# Designing a minibinder for a Chitinophaga oxidoreductase

The surface this binder covers on the Chitinophaga NAD(P)H-dependent oxidoreductase is largely made of loops, with some helix and a little strand. It mixes basic side chains, a few acidic ones, hydrophobic patches and accessible backbone groups. All structures and binding effects described here are computed, and none has been measured.

Target sequence: MSILISKLNWRYATKRMTGEKVPDQKIESILEAIRLSASSAGLQPYTIYVISNAALKKEIYEKACHQLQVIESSHLLVFASKTNITDQYIREIVANTAGIRNIPVETLDGYFNMVKGYNDTLTHEQRANGAARQTYIALGTALIASAFEEVDASPMEGFNPLMVDEILGLKEKELQSVVLLALGYRNKEADLLTNAKKARKTRDQLYVEIK

Starting binder, 94 residues: SDLELDDAEQFVEDFLNGQFSVFDDEGDYTIEYIAQRLKDAADYTDDPKLRKLMLEFAADLEDELDDDDDGRRRRLGDAGDLLDRFRRFVRRRR

Folding the sequences together gives this model.
Amino acid sequence: MSILISKLNWRYATKRMTGEKVPDQKIESILEAIRLSASSAGLQPYTIYVISNAALKKEIYEKACHQLQVIESSHLLVFASKTNITDQYIREIVANTAGIRNIPVETLDGYFNMVKGYNDTLTHEQRANGAARQTYIALGTALIASAFEEVDASPMEGFNPLMVDEILGLKEKELQSVVLLALGYRNKEADLLTNAKKARKTRDQLYVEIK
Amino acid sequence: SDLELDDAEQFVEDFLNGQFSVFDDEGDYTIEYIAQRLKDAADYTDDPKLRKLMLEFAADLEDELDDDDDGRRRRLGDAGDLLDRFRRFVRRRR
């Protein structure tokens, strides 16, 4: 069994955490892994709020997400995706690439025109939905990275996104919250799922091979 | 239903509904599991009215436990079943 599969078997979405703090070095490794996540056209259409403040986590728990791992976590990550993709945003991404590669921004004019041309075919809703899909790649990366650091990671839906967005002022930043992630350490005594077998589709249920 | 919930009752309904938003596995929730989560959450609750409501509903859930299977706990069918039980409990309290 590969170390990757071993770590993926080890992790699960724990519902209770001990409150023990994840060391800063592990948090930074997880955040760097997320930053390196792939996205369509490299647009990275998300901002991730990294919350260790106990009062803010308690406010989110009380008003928006009534799952105990929110308040028991070491860190709560709020994955927020862009509600629109503007020409200006594409310009900013292209300029950042040019700066990092130390090339004139004009070298990337063809790339800009291709991304803009496609984006112009999309409605506002399609752009928002596309951004949310890219944000769930970053979440997948976070789950794997956390497992390699032996940090428990509990993704959460079923929260009140309008309330999270209000608490964090996301609407004013043209962002919407799409998924939460609690980082911490499992409480084996309190969590029902500690010894549960992972339930996944069988190979025949999940894959269709076409050779 | 025409049932209007006060702030504490609305919190508990939202809390119960949130227990079914899980990754990895769809929950096979027992009455014992939900009752325990209510009691644990009450420890984080400063509002005496909300704390009392959570503990009373946890006790109501525990009163329906059946030991015919020698320590086994009765399973909840789905989120709708749990929410319906809570709404009936609220009506009985009024």

Initially, the binder's first helix lies against target His66, and the following loop reaches target Lys15, Pro155 and Glu157. Its second helix meets target Arg16, Leu68 and Leu192. Each candidate is built from, and compared with, the best design so far, called the reference.

## The second helix and its neighbours

Candidate 1 combines Phe15Arg with Asp40Gln and is predicted to diminish binding sharply. In the reference, binder Phe15 rests on target His66, and binder Asp40 forms a salt bridge with target Arg16. Adding a positive charge and removing a negative one may suit this rather basic surface poorly. However, the candidate cannot be placed reliably on the target, so no new contacts are available to test that idea.

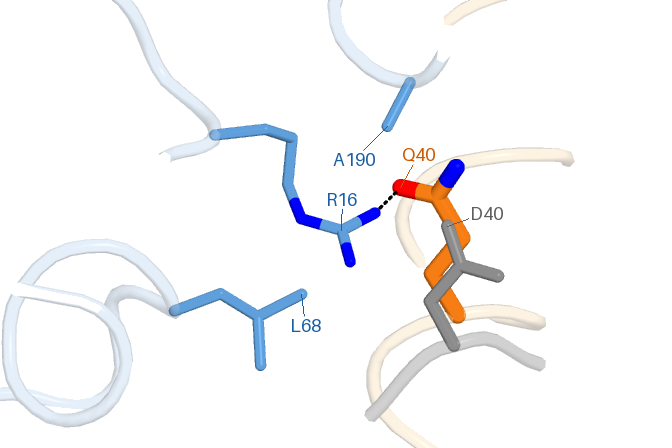
Binder Asp40Gln, with the old side chain in gray, the new one in orange, and target Arg16, Leu68 and Ala190 in blue. Only one of the repeated predictions is pictured each time, with dashes for its possible hydrogen bonds; only those that persist from model to model count as bonds in the text.

With Asp40Trp and Tyr44Lys in candidate 2, the modelled interaction gets much weaker. Binder Tyr44 normally lies across target Leu68, Ile71 and Glu72 and hydrogen-bonds to that glutamate. Lysine is probably a poor substitute for a ring on this partly hydrophobic patch, while tryptophan may crowd target Arg16. No dependable arrangement emerges to distinguish these possibilities.

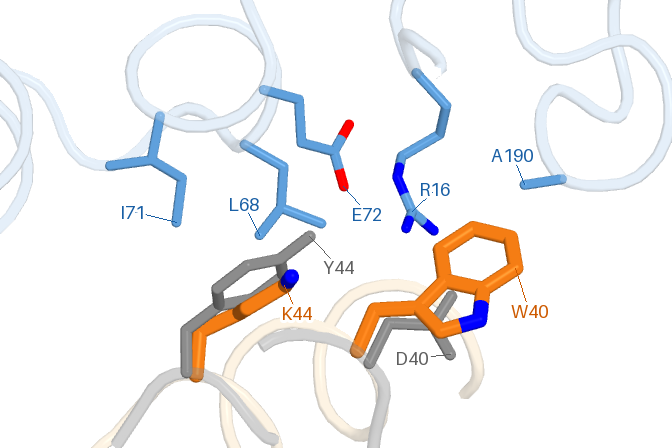
Binder Tyr44Lys and Asp40Trp near target Arg16, Leu68, Ile71 and Glu72.

Candidate 3, Asp24Leu with Tyr33Glu, is inferior by the score. Binder Asp24 has no consistent partner in the starting design, whereas binder Tyr33 leans on target Leu192. A carboxylate would likely cover that leucine less well than an aromatic ring, but the candidate's placement is uncertain and either replacement could be responsible.

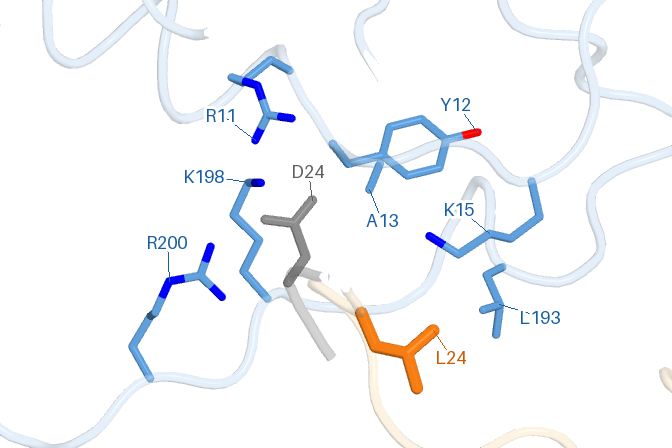
Binder Asp24Leu with target Arg11, Ala13, Lys198 and Arg200.

Asp40Tyr and Tyr44Phe, in candidate 4, are predicted to be severely damaging. Phenylalanine keeps the ring but lacks the hydroxyl that bonds to target Glu72, and tyrosine puts a bulky neutral group beside target Arg16. Both could matter, though again there is no trustworthy bound structure. The starting design remains the reference.

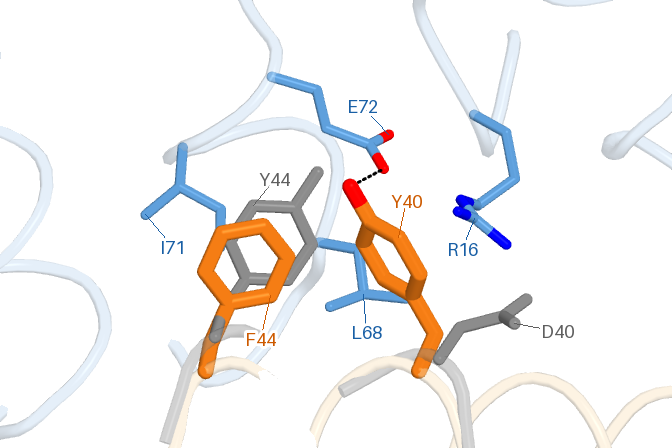
Binder Tyr44Phe and Asp40Tyr beside target Arg16, Leu68, Ile71 and Glu72.

## Around target His66 and Arg16

Candidate 5 carries Phe11Trp and Arg37Gln and is predicted to boost binding greatly. Binder Phe11 sits against target Tyr61, Glu62 and His66. Tryptophan keeps the contacts with both rings and adds hydrogen bonds to target His66 and the Glu62 backbone, which phenylalanine's side chain, lacking an NH, cannot donate.

At binder position 37, arginine's bond to the target Lys15 backbone gives way to a glutamine bond to target Arg16, plausibly easing charge repulsion too. Elsewhere, the binder's Gly18 backbone bonds to target Lys15, binder Ala41 settles against target Leu68, and binder Gln19 loses its bond to the target His66 backbone. Neither replacement can be credited alone, and both enter the new reference.

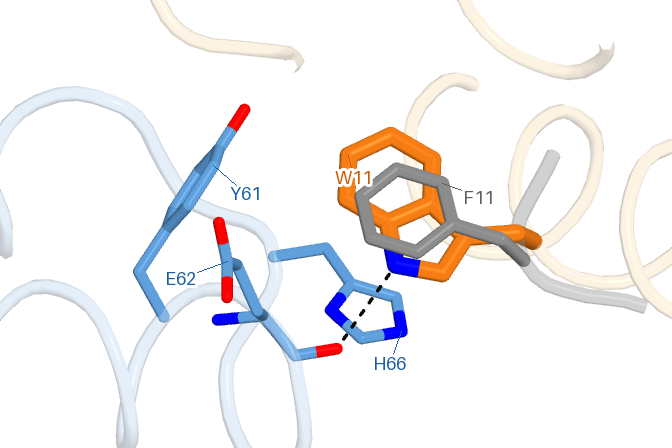
Binder Phe11Trp among target Tyr61, Glu62 and His66.

In candidate 6, Gln19Asn and Gln37Met make the modelled interaction weaker. Binder Gln19 only grazes target Lys15 in this reference, while asparagine bonds to the backbone of target His66 and Leu68. Methionine gives up the bond to target Arg16 and lies against target Leu68. Binder Ala41 loses its contact with that leucine, as does binder Asp24 its packing against target Ala13. The losses apparently outweigh the gains, and the pair is dropped.

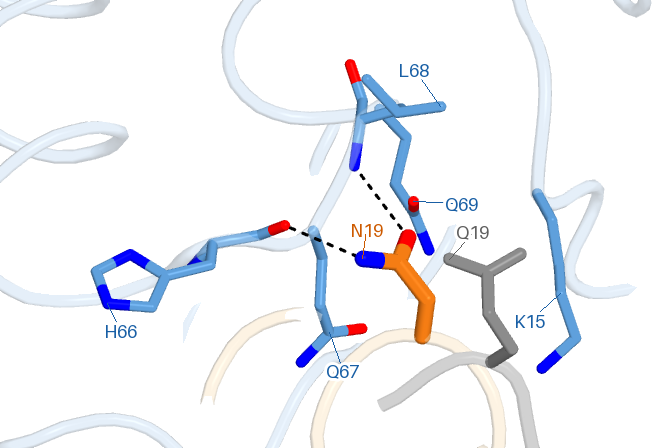
Binder Gln19Asn near target Lys15, His66, Gln67 and Leu68.

## The end of the first helix and the adjoining loop

Candidate 7, with Val22Ser and Asp24Ser, is predicted to be tolerated, with no clear gain, so the reference stands. Binder position 22 makes only glancing contact either way. Binder Asp24, however, now has salt bridges to target Arg11 and Arg200 in the reference, plus contacts with target Tyr12 and Ala13. Serine keeps only faint contacts, and the structures do not explain why this costs so little.

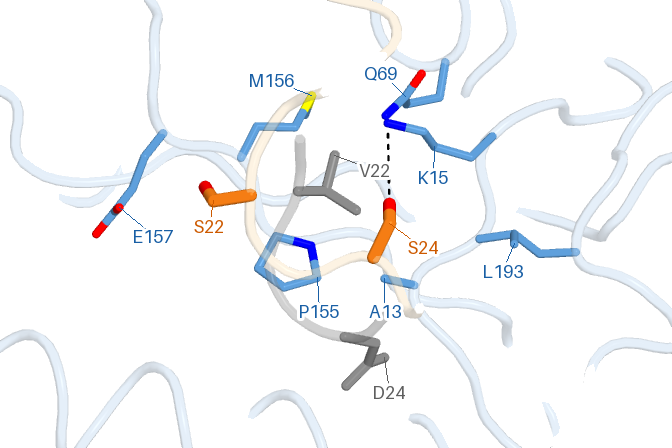
Binder Asp24Ser and Val22Ser with target Ala13, Lys15, Glu157 and Leu193.

Candidate 8 introduces Gly18Gln and Arg85Leu and is superior by the score. Glycine offers only a backbone bond to target Lys15. Glutamine instead bonds to the backbone of target Ala64 and His66 and fits against target His66 and Gly158, while binder Gln19 regains its own backbone partner at target His66. Binder position 85, on the fourth helix, has no lasting target contact in either form. Gln18 is therefore the likelier contributor, although it is not tested alone. Both replacements are carried forward.

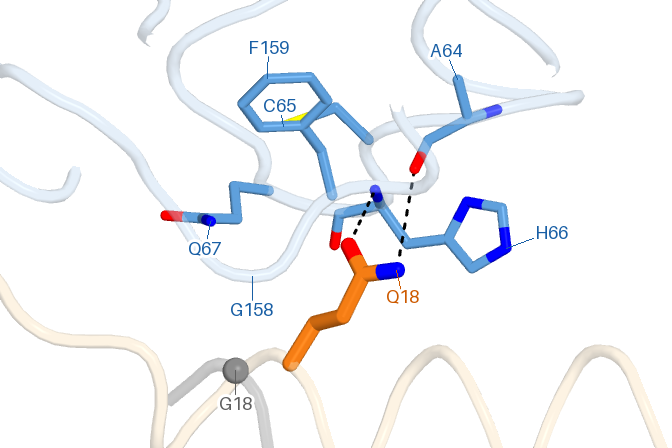
Binder Gly18Gln beside target Ala64, His66, Gln67 and Gly158.

Pairing Gln19Ala with Ser21Gly in candidate 9 is predicted to diminish binding. Alanine cannot make glutamine's bond to the target His66 backbone, and binder Gln18 also loses its bond to target Ala64. Binder position 21 only skims the target as either residue, though glycine may loosen the loop. A new contact between binder Val22 and target Lys15 does not appear to compensate.

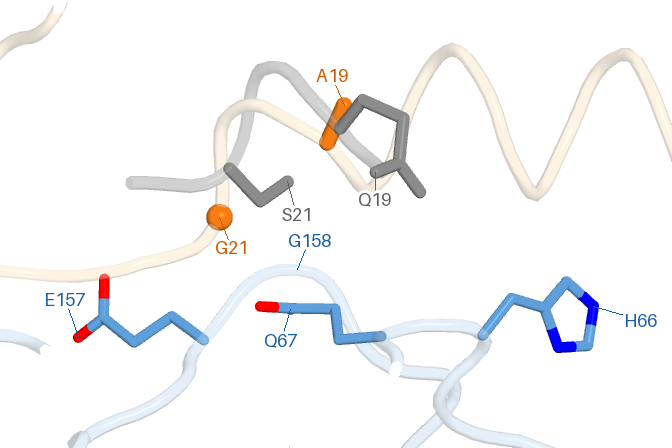
Binder Ser21Gly and Gln19Ala near target His66, Gln67, Glu157 and Gly158.

## The binder loop and the face toward target Leu68

Candidate 10, Ser21Gly plus Ala41Ser, is predicted to be damaging. Glycine loses serine's light contacts with the target. Binder position 41 exchanges a nonpolar contact with target Leu68 for a hydrogen bond to target Tyr61, which may not repay the cost of taking a hydroxyl out of water. Binder Gln18 gains a bond to the target Gly158 backbone, while binder Asp24 no longer rests against target Ala13.

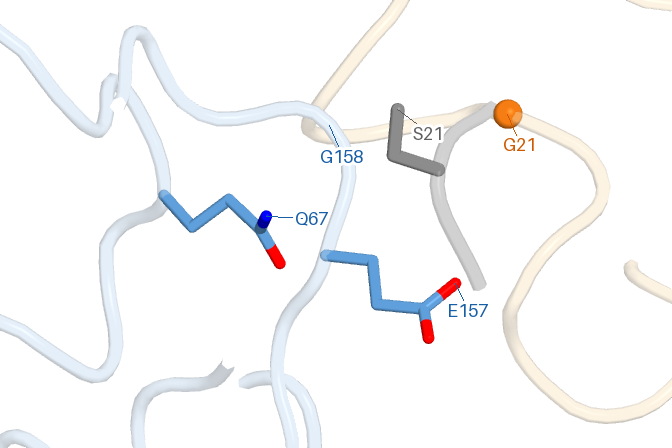
Binder Ser21Gly with target Gln67, Glu157 and Gly158.

Asp40Ala and Arg74Asp leave the modelled interaction about the same in candidate 11, and are not kept. Alanine removes the salt bridge to target Arg16, and binder Ala41 loses its contact with target Leu68. Binder position 74 has no regular partner before or after. The bridge thus seems dispensable here, suggesting that the earlier losses involving position 40 owe more to larger side chains or to the accompanying replacements.

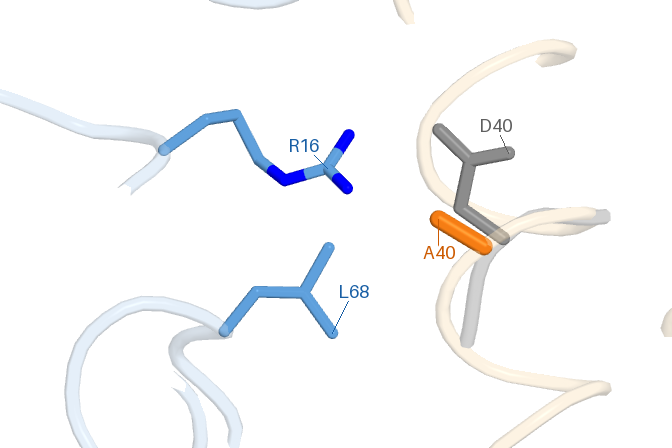
Binder Asp40Ala beside target Arg16 and Leu68.

Candidate 12 joins Ser21Gly to Val22Asn and is level with the reference by the score. Where the old residues only brush the target, the glycine backbone bonds to target Lys15, and asparagine bonds to the target Ala13 backbone and touches target Leu193. Binder Gln18 and Gln19 gain bonds to target Lys15 but lose those to target Ala64 and His66, respectively, and binder Phe23 leaves target Tyr136. This looks like an even exchange, and the reference is unchanged.

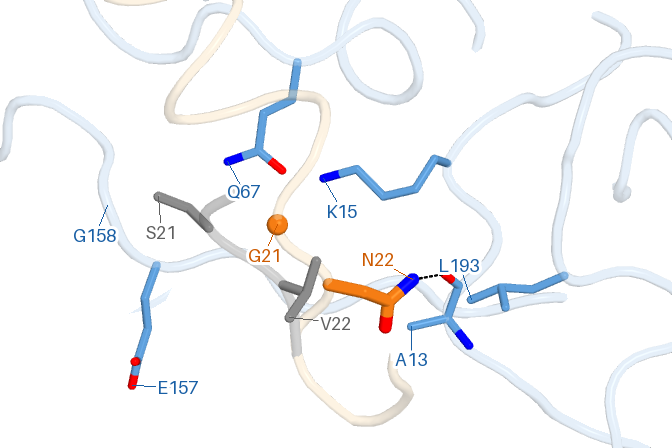
Binder Ser21Gly and Val22Asn near target Ala13, Lys15, Glu157 and Leu193.

## Along target Tyr61 to Leu68

Phe15Met and Lys52Gln, in candidate 13, are predicted to be tolerated but bring no advantage and are not adopted. Methionine covers target His66 as phenylalanine does, suggesting that nonpolar bulk matters more here than aromaticity. Binder position 52 makes no sustained contact. Binder Gln19 loses its bond to target His66, and binder Ala41 its contact with target Leu68, at no evident net cost.

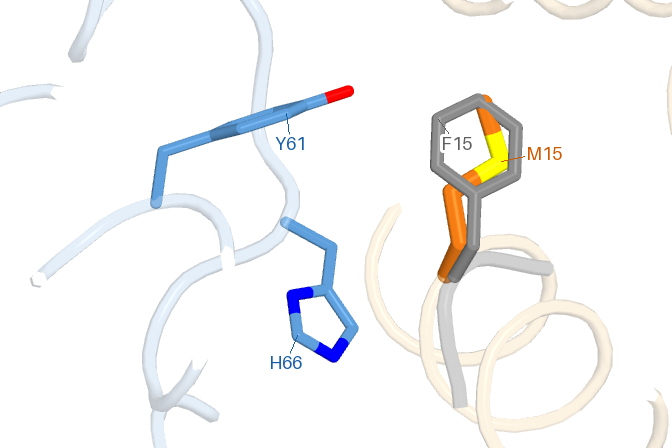
Binder Phe15Met next to target Tyr61 and His66.

Candidate 14 combines Gln19Ala and Ala41Ser, and the modelled interaction gets weaker. Alanine again forfeits the bond to the target His66 backbone, and serine again swaps contact with target Leu68 for a bond to target Tyr61. Other candidates lose the same Gln19 bond without a net penalty, so that loss alone is unlikely to explain the result.

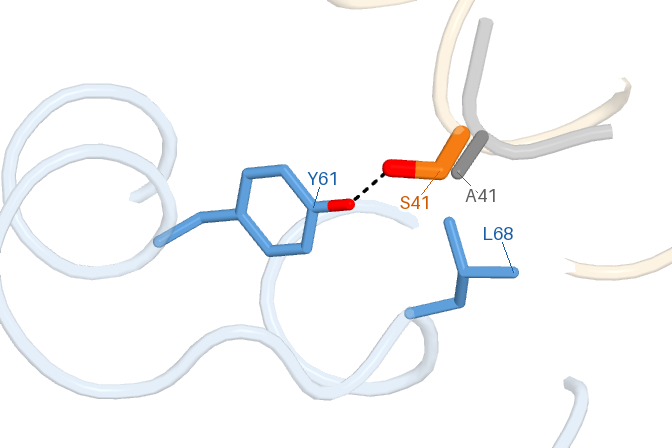
Binder Ala41Ser with target Tyr61 and Leu68.

With Ser1Gly and Ser21Gly, candidate 15 is inferior by the score. Binder position 1 has no stable contact either way, and position 21 loses its faint ones. Binder Gln18 loses its bond to target Ala64, binder Phe23 leaves target Tyr136, and binder Gln19 switches from the target His66 backbone to that of Leu68. New contacts from binder Phe15 to target Leu68 and binder Gln18 to target Gln67 seem insufficient. Glycine at position 21 may let the region rearrange at a cost, which Asn22 perhaps offsets in candidate 12.

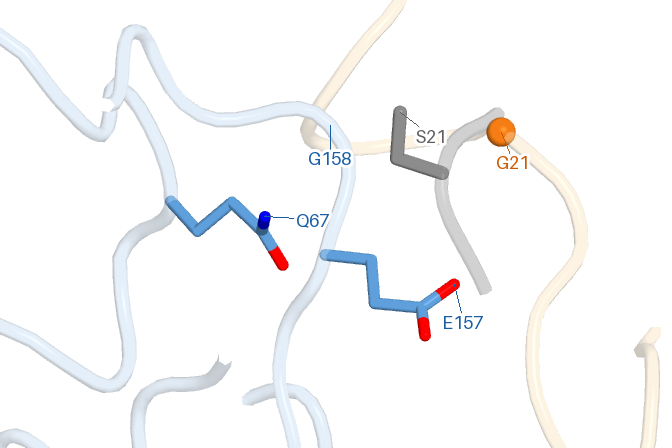
Binder Ser21Gly alongside target Gln67, Glu157 and Gly158.

## The interface as a whole

The best design is candidate 8, which carries Phe11Trp, Gly18Gln, Arg37Gln and Arg85Leu. It is far superior to the start by the score, and its interface is predicted with confidence.

Final sequence: SDLELDDAEQWVEDFLNQQFSVFDDEGDYTIEYIAQQLKDAADYTDDPKLRKLMLEFAADLEDELDDDDDGRRRRLGDAGDLLDLFRRFVRRRR

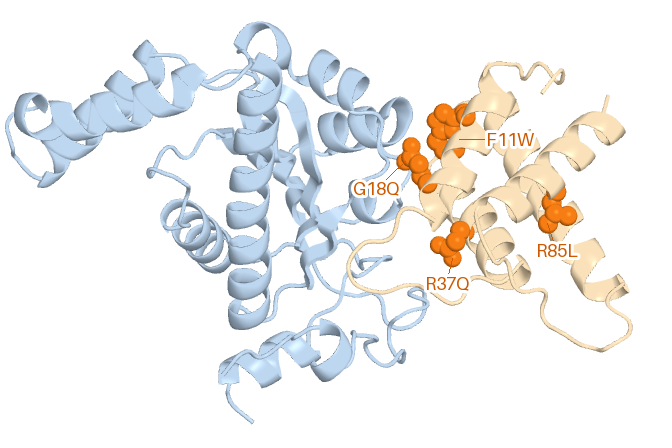
The final complex, with the target in pale blue, the binder in pale orange and side chains that differ from the start as orange spheres.

On the binder's first helix, the predictions favor an aromatic hydrogen-bond donor at position 11 and a sizeable nonpolar residue at 15, both against target His66, with glutamines at 18 and 19 reaching the nearby target backbone. On the second helix, they favor neutral, polar Gln37 beside target Arg16, small Ala41 against target Leu68, and Tyr44, whose ring covers target Leu68 and Ile71 while its hydroxyl meets target Glu72.

Binder Phe23 covers target Tyr136, Pro155 and Glu157, and binder Tyr29 and Tyr33 cover target Leu192. Binder Asp24 and Asp25 face the target's Arg11, Lys198 and Arg200 cluster, and binder Asp46 pairs with target Lys58. These contacts are not tested individually, and the salt bridges from binder positions 24 and 40 appear expendable when small residues take their place.

Judging from paired replacements, the predictions disfavor charges at binder positions 15, 33 and 44, phenylalanine at 44, bulk at 40, methionine at 37, serine at 41, shorter side chains at 19 and, in most settings, glycine at 21. They favor designs that add hydrogen bonds while preserving the nonpolar contacts around target His66 and Leu68.